The starting design is an antibody Fv, a pair of heavy and light variable domains, and it has no reliably predicted position on its target, bacterial desulfoferrodoxin. All structures and binding effects here are computed, not measured.

Target sequence: MMRRNQLYACEHCGNIVEIIQAGGPTVRCCGQAMTLLEENTRDASREKHVPVVAEADGGIRVSVGETAHPMTEEHWIPWIEVTQGATILRKHLLPGEKPEAFFAGITGPVVARAYCNLHGHWTRG

Starting design: VH: QVQLVQSGAEVKKPGSSVKVSCKASGGYLGSRTVSWVRQAPGQGLEYLGWIIPNYGATKYNEKFKGRVTITADKSTSTAYMELSSLRSEDTAVYYCARSERFRGQILGFGYWGQGTMVTVSS VL: DVVMTQSPLSLPVTLGQPASISCRSSQSLVDFDDDDLLYWFQQRPGQSPRRLIYKASNLASGVPDRFSGSGSGTDFTLKISRVEAEDVGVYYCMQLIQTPRTFGQGTKLEIK

Backbone model:
């Protein structure tokens, strides 16, 4: 069953969708069901992918991961997001940028998520 | 299989610009990196830059500072490279190349277009 | 920029004999995942380049196993175990560790 904030991907064209509201049937793309991107399920280095949250002056800084992830055009982190209560903040990143995001005005616990274009969806919290 | 089909040869005068197209057939450009490379007659390969169409992200070789622009039209699965302020040194075959997913990896330069000859002469 | 240096630049080879091409980079090509970000390309006369080897030693799709790559760090080698007539062309190495991507000068392989 689809749930809010799950990511689904089309293995044919590369479309990625986030579920904002689940209506029932699973999502389809290119004539086939889209694949759920299960969080933290890829057999890949967790210290390189699981987001690290640190308090900083005026907000929080999220880094991917404990060791900085590559940011090349073949292998990078396209976005980082945090969820706190009803609020979701997302920063899109490009190859060549640092694999980190600062979210001003956020204090206390968050759920942090990041997507790696090779190794999928990763979460902390 | 994916094929990259480029626009036809062009003859240009110095100071003008050229826009070369690269259309994917049998596949999608969306999330794949498209790179541009050129080869002057009798010379080696020279990298120009890349685009990731879904993000609109680009990166250019600084050697071409301000003269090269790479774009894409996702609806037609076509990437474009425009080179302005043309000089005789820009005479070359221009290639596009697309990344591919292979054995669980994203690997650059997996598919190449046939090349587009651009001749710059007065 | 990372400088890529190939040798030899011209390589006449007797049909059926082995061939070896060297590529040296001005800095290490080892990435975060301990992969060597070095590709080899073949360009036959009048054709577009074709990827032969990715990440120093892995055969690209559809490439015959008479081709092999080896080396690490800054020193890399492309080998052809038995040269065939269709192998005539120019061979390029390319680094992917940093932007801009840079190529070696090319090695022209000819049948003598």

Binder residues are marked heavy or light, and numbering runs sequentially along each chain rather than by an antibody scheme. Each mutant is made from and compared with the best design so far, called the working design.

The first mutant combines heavy I52Q + Q105W + I106K with light F32Q, in loops CDR-H2, CDR-H3 and CDR-L1. Without a settled pose, the old residues' contacts are unknown. Will the target be bound less tightly after these edits?

Prediction: Yes, less tightly. Three hydrophobic side chains turn polar and a glutamine becomes a bulky aromatic, but the pose stays uncertain and no single edit can be blamed.

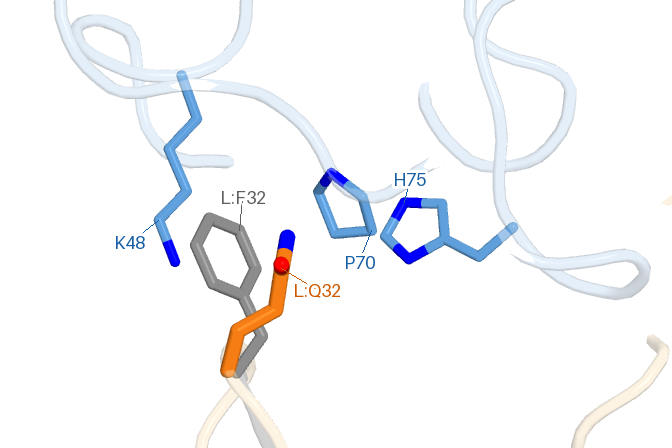
Light F32Q, with the old binder overlaid on the new pose, shows the old side chain in gray, the new in orange, and target K48, P70 and H75 in blue. In every panel, a dashed line is a polar contact in that particular model; the text counts only contacts that most of the models share.

Heavy Y55F removes the hydroxyl from a CDR-H2 tyrosine whose partners are unknown. Is binding preserved, improved, or reduced?

Prediction: Reduced. The ring remains, so the hydroxyl may be useful, though there is no dependable structure to show how.

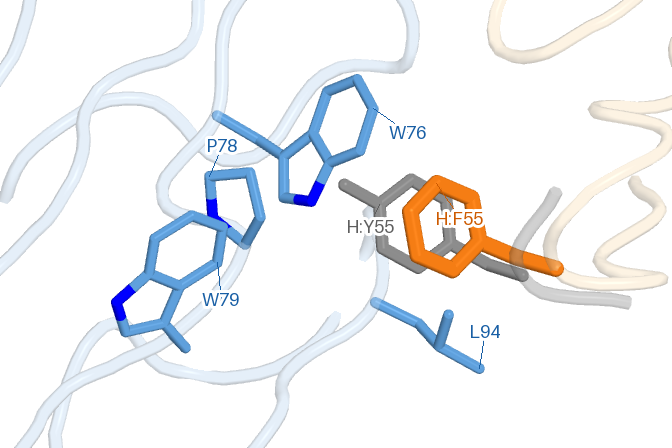
Heavy Y55F is shown with target W76, P78, W79 and L94.

Heavy I106F trades a branched CDR-H3 side chain, also without known contacts, for an aromatic ring. Is this mutant better, worse, or the same as the working design?

Prediction: About the same. Either hydrophobic residue seems tolerated, but neither settles the pose, and the isoleucine stays.

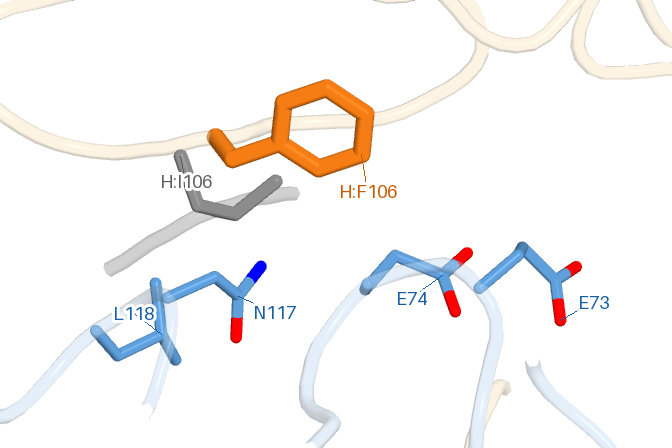
Heavy I106F is shown with target E73, E74, N117 and L118.

Heavy Y55R replaces the CDR-H2 tyrosine with a flexible, positively charged residue. Would that make binding worse or better?

Prediction: Worse. The binder's placement remains unclear. Since both phenylalanine and arginine fall short, the position may prefer a ring and a hydroxyl together.

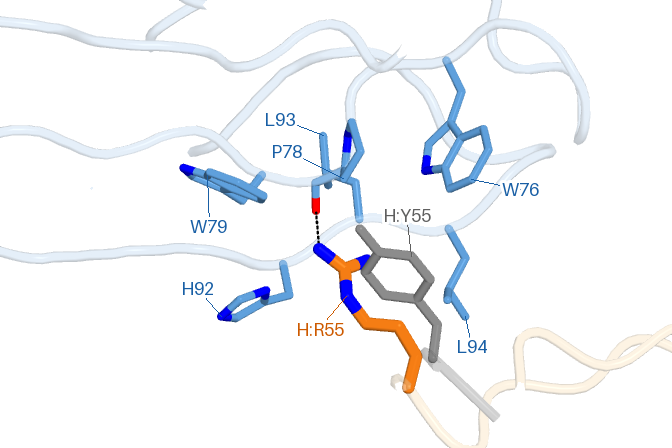
Heavy Y55R appears with target W76, W79, H92 and L94.

Heavy W50M puts a slender methionine in place of a CDR-H2 tryptophan with no established contacts. What is the verdict: tighter, looser, or the same binding?

Prediction: Looser. Losing a broad, rigid surface could cost packing, but the pose is too uncertain to confirm it.

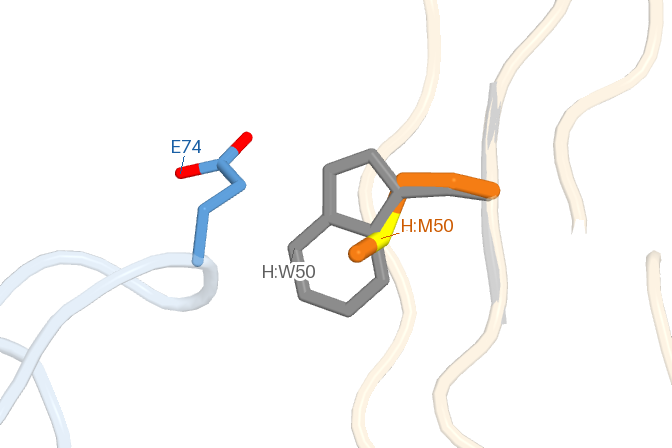
Heavy W50M appears with target E74, the old binder overlaid on the new pose.

Heavy S31Y + I52R + A57K, together with light R101K, adds a ring to CDR-H1, puts positive charges in CDR-H2 and shortens a basic residue in CDR-L3. The original contacts are unknown. Will the target be held less tightly?

Prediction: Yes, less tightly. No trustworthy pose emerges, and the effects of the four edits cannot be separated.

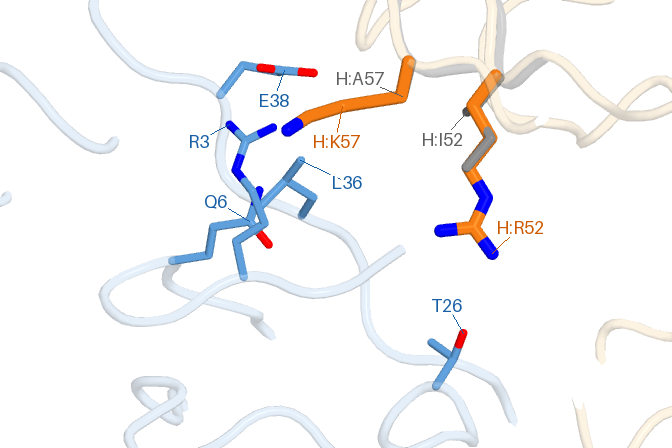
Heavy I52R + A57K appears with target R3, Q6, T26, L36 and E38, the old binder overlaid on the new pose.

Heavy Q105M exchanges a CDR-H3 glutamine, with no assignable partner, for a nonpolar residue of similar length. Does this preserve, improve, or reduce binding?

Prediction: Binding is roughly preserved. The methionine only grazes target L118, probably too lightly to matter, and the edit is not kept.

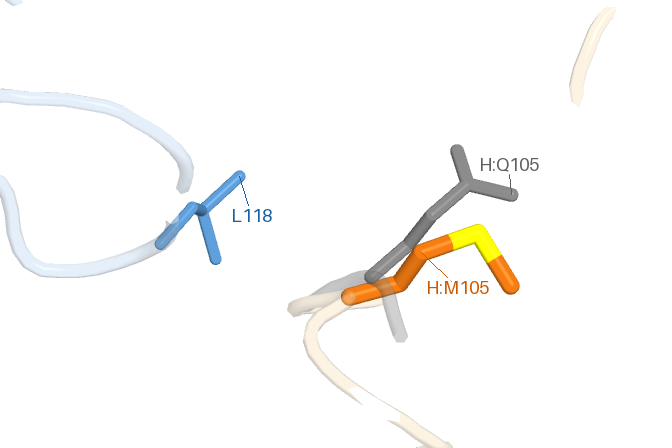
Heavy Q105M is shown with target L118.

Light F32H gives CDR-L1 a smaller, more polar ring in place of a phenylalanine whose contacts are unresolved. Would the mutant bind worse or better?

Prediction: Worse. The pose is still undetermined, so the loss of hydrophobic surface is only a possible explanation.

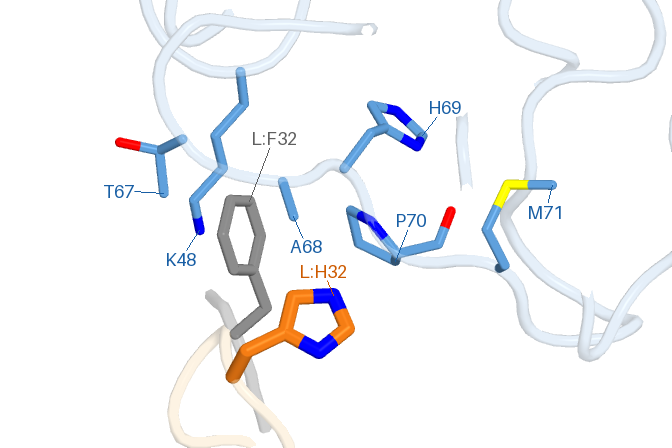
Light F32H is shown with target K48, T67, A68, H69 and P70.

Light F32W gives that same position a larger, double ring. Is the verdict tighter, looser, or the same?

Prediction: Tighter, and this becomes the working design. Light W32 lies against target K48, H49, A68, H69 and P70. It hydrogen-bonds to target T67 and the backbone of A68, while its own backbone bonds to target K48. Tryptophan probably suits this patch by offering both breadth and a hydrogen-bond donor: phenylalanine lacks the donor, and histidine the breadth.

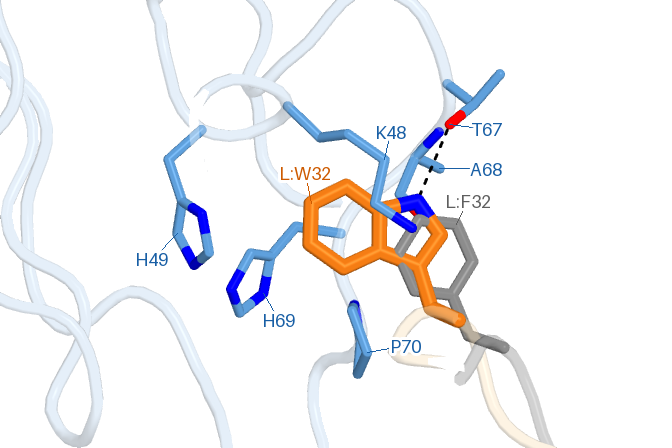
Light F32W is shown with target K48, H49, T67, A68, H69 and P70.

Heavy I106R puts a positive charge where isoleucine now rests against target L118. Will the target be bound less tightly?

Prediction: No, more tightly, and the edit is kept. Heavy R106 hydrogen-bonds to the backbone of target E73 and lies along E74 and W76. Hydrogen bonds also form from heavy R101 to the backbone of target E11 and from light Y39 to target E74, while heavy I52 and Y55 lose touch with target W76. A long, basic side chain plausibly suits this acidic loop.

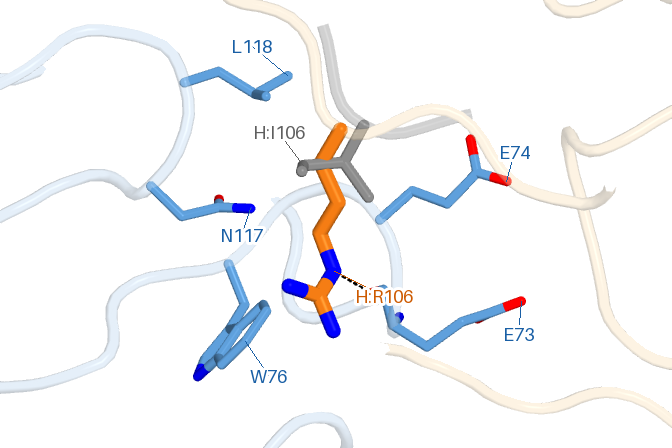
Heavy I106R appears with target E73, E74, W76 and L118.

Heavy G110Q + light R101K changes a CDR-H3 glycine with no lasting target contact and an arginine that forms a salt bridge with target E73. Is binding preserved, improved, or reduced?

Prediction: Improved, and both edits carry forward. Light K101 bridges to both target E73 and E74, while heavy Q110 finds no regular partner. The pose shifts: heavy I52 regains target W76 and heavy F102 meets target A9 and G14, but heavy R106 lets go of target E73 and E74, and heavy R101 loses its bond to target E11. The added salt bridge may explain the gain, though this mutant does not isolate it.

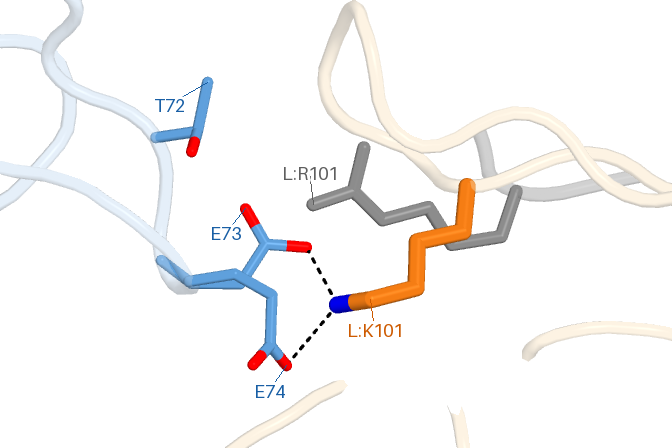
Light R101K is shown with target T72, E73 and E74.

Heavy G30N + T33S in CDR-H1 comes with light I97V + T99S in CDR-L3. Heavy G30 has no consistent contact, and heavy T33 touches target E73 and bonds to its backbone. Light I97 brushes target T72, and light T99 hydrogen-bonds to target E73. Is this mutant better, worse, or the same as the working design?

Prediction: Better, and all four edits stay. Heavy S33 still touches target E73 but now hydrogen-bonds to E74, and heavy N30 grazes target C13. Both light positions keep their contacts. The redirected bond may help, but the credit belongs to the group.

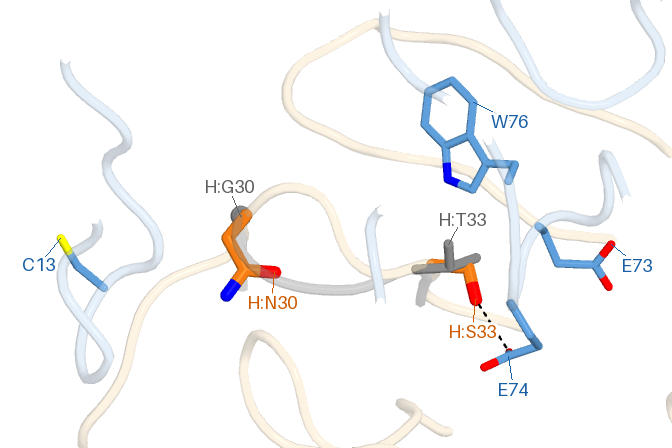
Heavy G30N + T33S appears with target C13, E73, E74 and W76.

Heavy N30M + W50L replaces the asparagine grazing target C13 and the tryptophan pressed against target E73 and P95. Would that make binding worse or better?

Prediction: Far worse. Heavy M30 has no stable contact, and heavy L50 reaches target E73 but not P95. Despite new contacts elsewhere, heavy R32 loses its salt bridge to target E74, and heavy S33 loses target E73 and E74. Since heavy W50M alone was also unfavorable, the missing ring is the likelier cause, though heavy N30M may contribute.

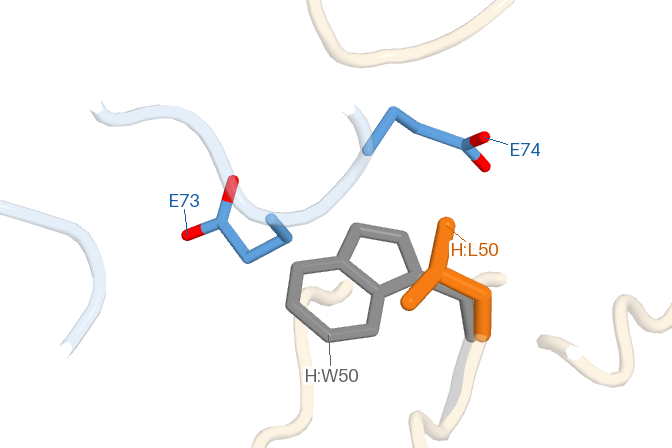
Heavy W50L appears with target E73 and E74, the old binder overlaid on the new pose.

Light K101R restores arginine where lysine pairs with target E73 and E74 and leans on E74. What is the verdict: tighter, looser, or the same?

Prediction: Far looser, so lysine stays. Arginine keeps those contacts, which therefore do not explain the drop. Elsewhere, heavy R32 loses its bridge to target E74 and heavy F102 leaves target A9 and G14, while CDR-H3 gains contacts with target H75 and L118. Arginine's bulkier tip may nudge the binder out of position. This single edit shows that the lysine matters in the current design.

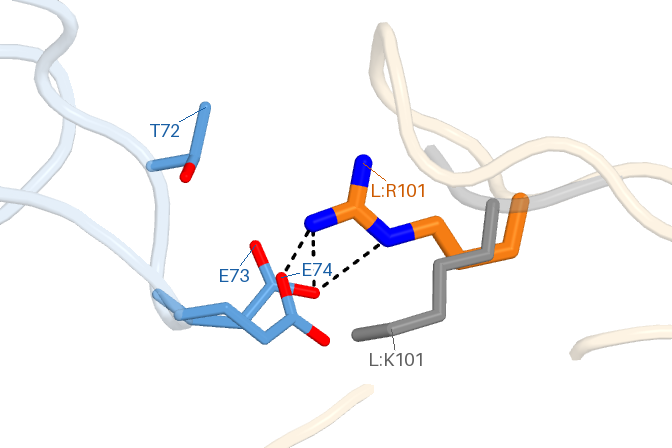
Light K101R is shown with target T72, E73 and E74.

Heavy Q105I removes a glutamine that rests on target L118 and hydrogen-bonds to its backbone and to target R46. Will the target be bound less tightly?

Prediction: No, about equally tightly, and the glutamine is retained. Isoleucine loses the hydrogen bonds but still touches target L118. Together with the neutral methionine edit, this suggests the bonds add little, perhaps because water can satisfy the same groups.

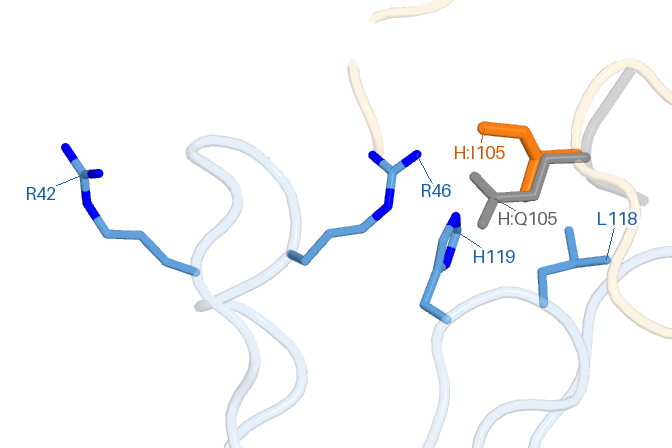
Heavy Q105I appears with target R42, R46, L118 and H119.

The best design overall carries heavy G30N + T33S + I106R + G110Q and light F32W + I97V + T99S + R101K. It is predicted to bind far better than the start, with a confidently modelled interface.

Final design: VH: QVQLVQSGAEVKKPGSSVKVSCKASGGYLNSRSVSWVRQAPGQGLEYLGWIIPNYGATKYNEKFKGRVTITADKSTSTAYMELSSLRSEDTAVYYCARSERFRGQRLGFQYWGQGTMVTVSS VL: DVVMTQSPLSLPVTLGQPASISCRSSQSLVDWDDDDLLYWFQQRPGQSPRRLIYKASNLASGVPDRFSGSGSGTDFTLKISRVEAEDVGVYYCMQLVQSPKTFGQGTKLEIK

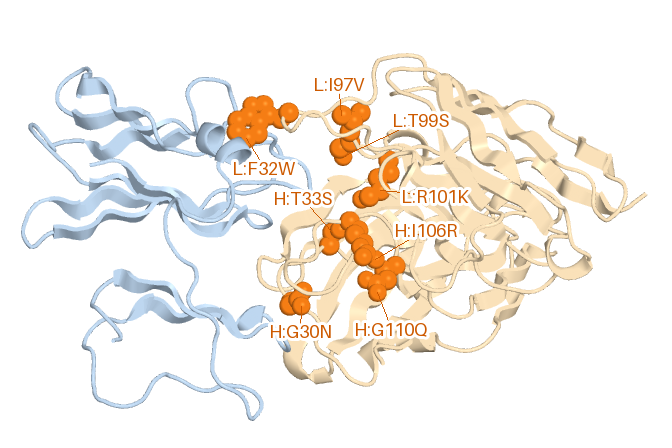
The final complex shows the target in pale blue, the binder in pale orange, and the side chains changed from the start as orange spheres.

Against this target, the predictions favor a broad, hydrogen-bonding ring at light 32, where tryptophan covers target K48, H49 and the T67 to P70 loop. They also favor surrounding target E73 and E74 with positive charges and small hydroxyl groups: light K101, heavy R32, heavy S33 and the S99 of each binder chain.

Nonpolar surfaces supply much of the rest. Heavy W50, I52, Y55 and A57 together cover target W76, L94 and P95, with tryptophan preferred at heavy 50 and tyrosine at heavy 55. In CDR-H3, heavy F102 sits on target A9, G14 and I16, heavy L107 meets target L118, and heavy R103 pairs with target E11. Like the salt bridge from light D33 to target R46, these CDR-H3 contacts are untested by edits. Arginine is favored at heavy 106, although its contacts fade as the pose shifts, and heavy 105 accepts glutamine, methionine or isoleucine.

The predictions argue against shrinking the rings at light 32 or heavy 50, removing the hydroxyl at heavy 55, and treating arginine as interchangeable with lysine at light 101.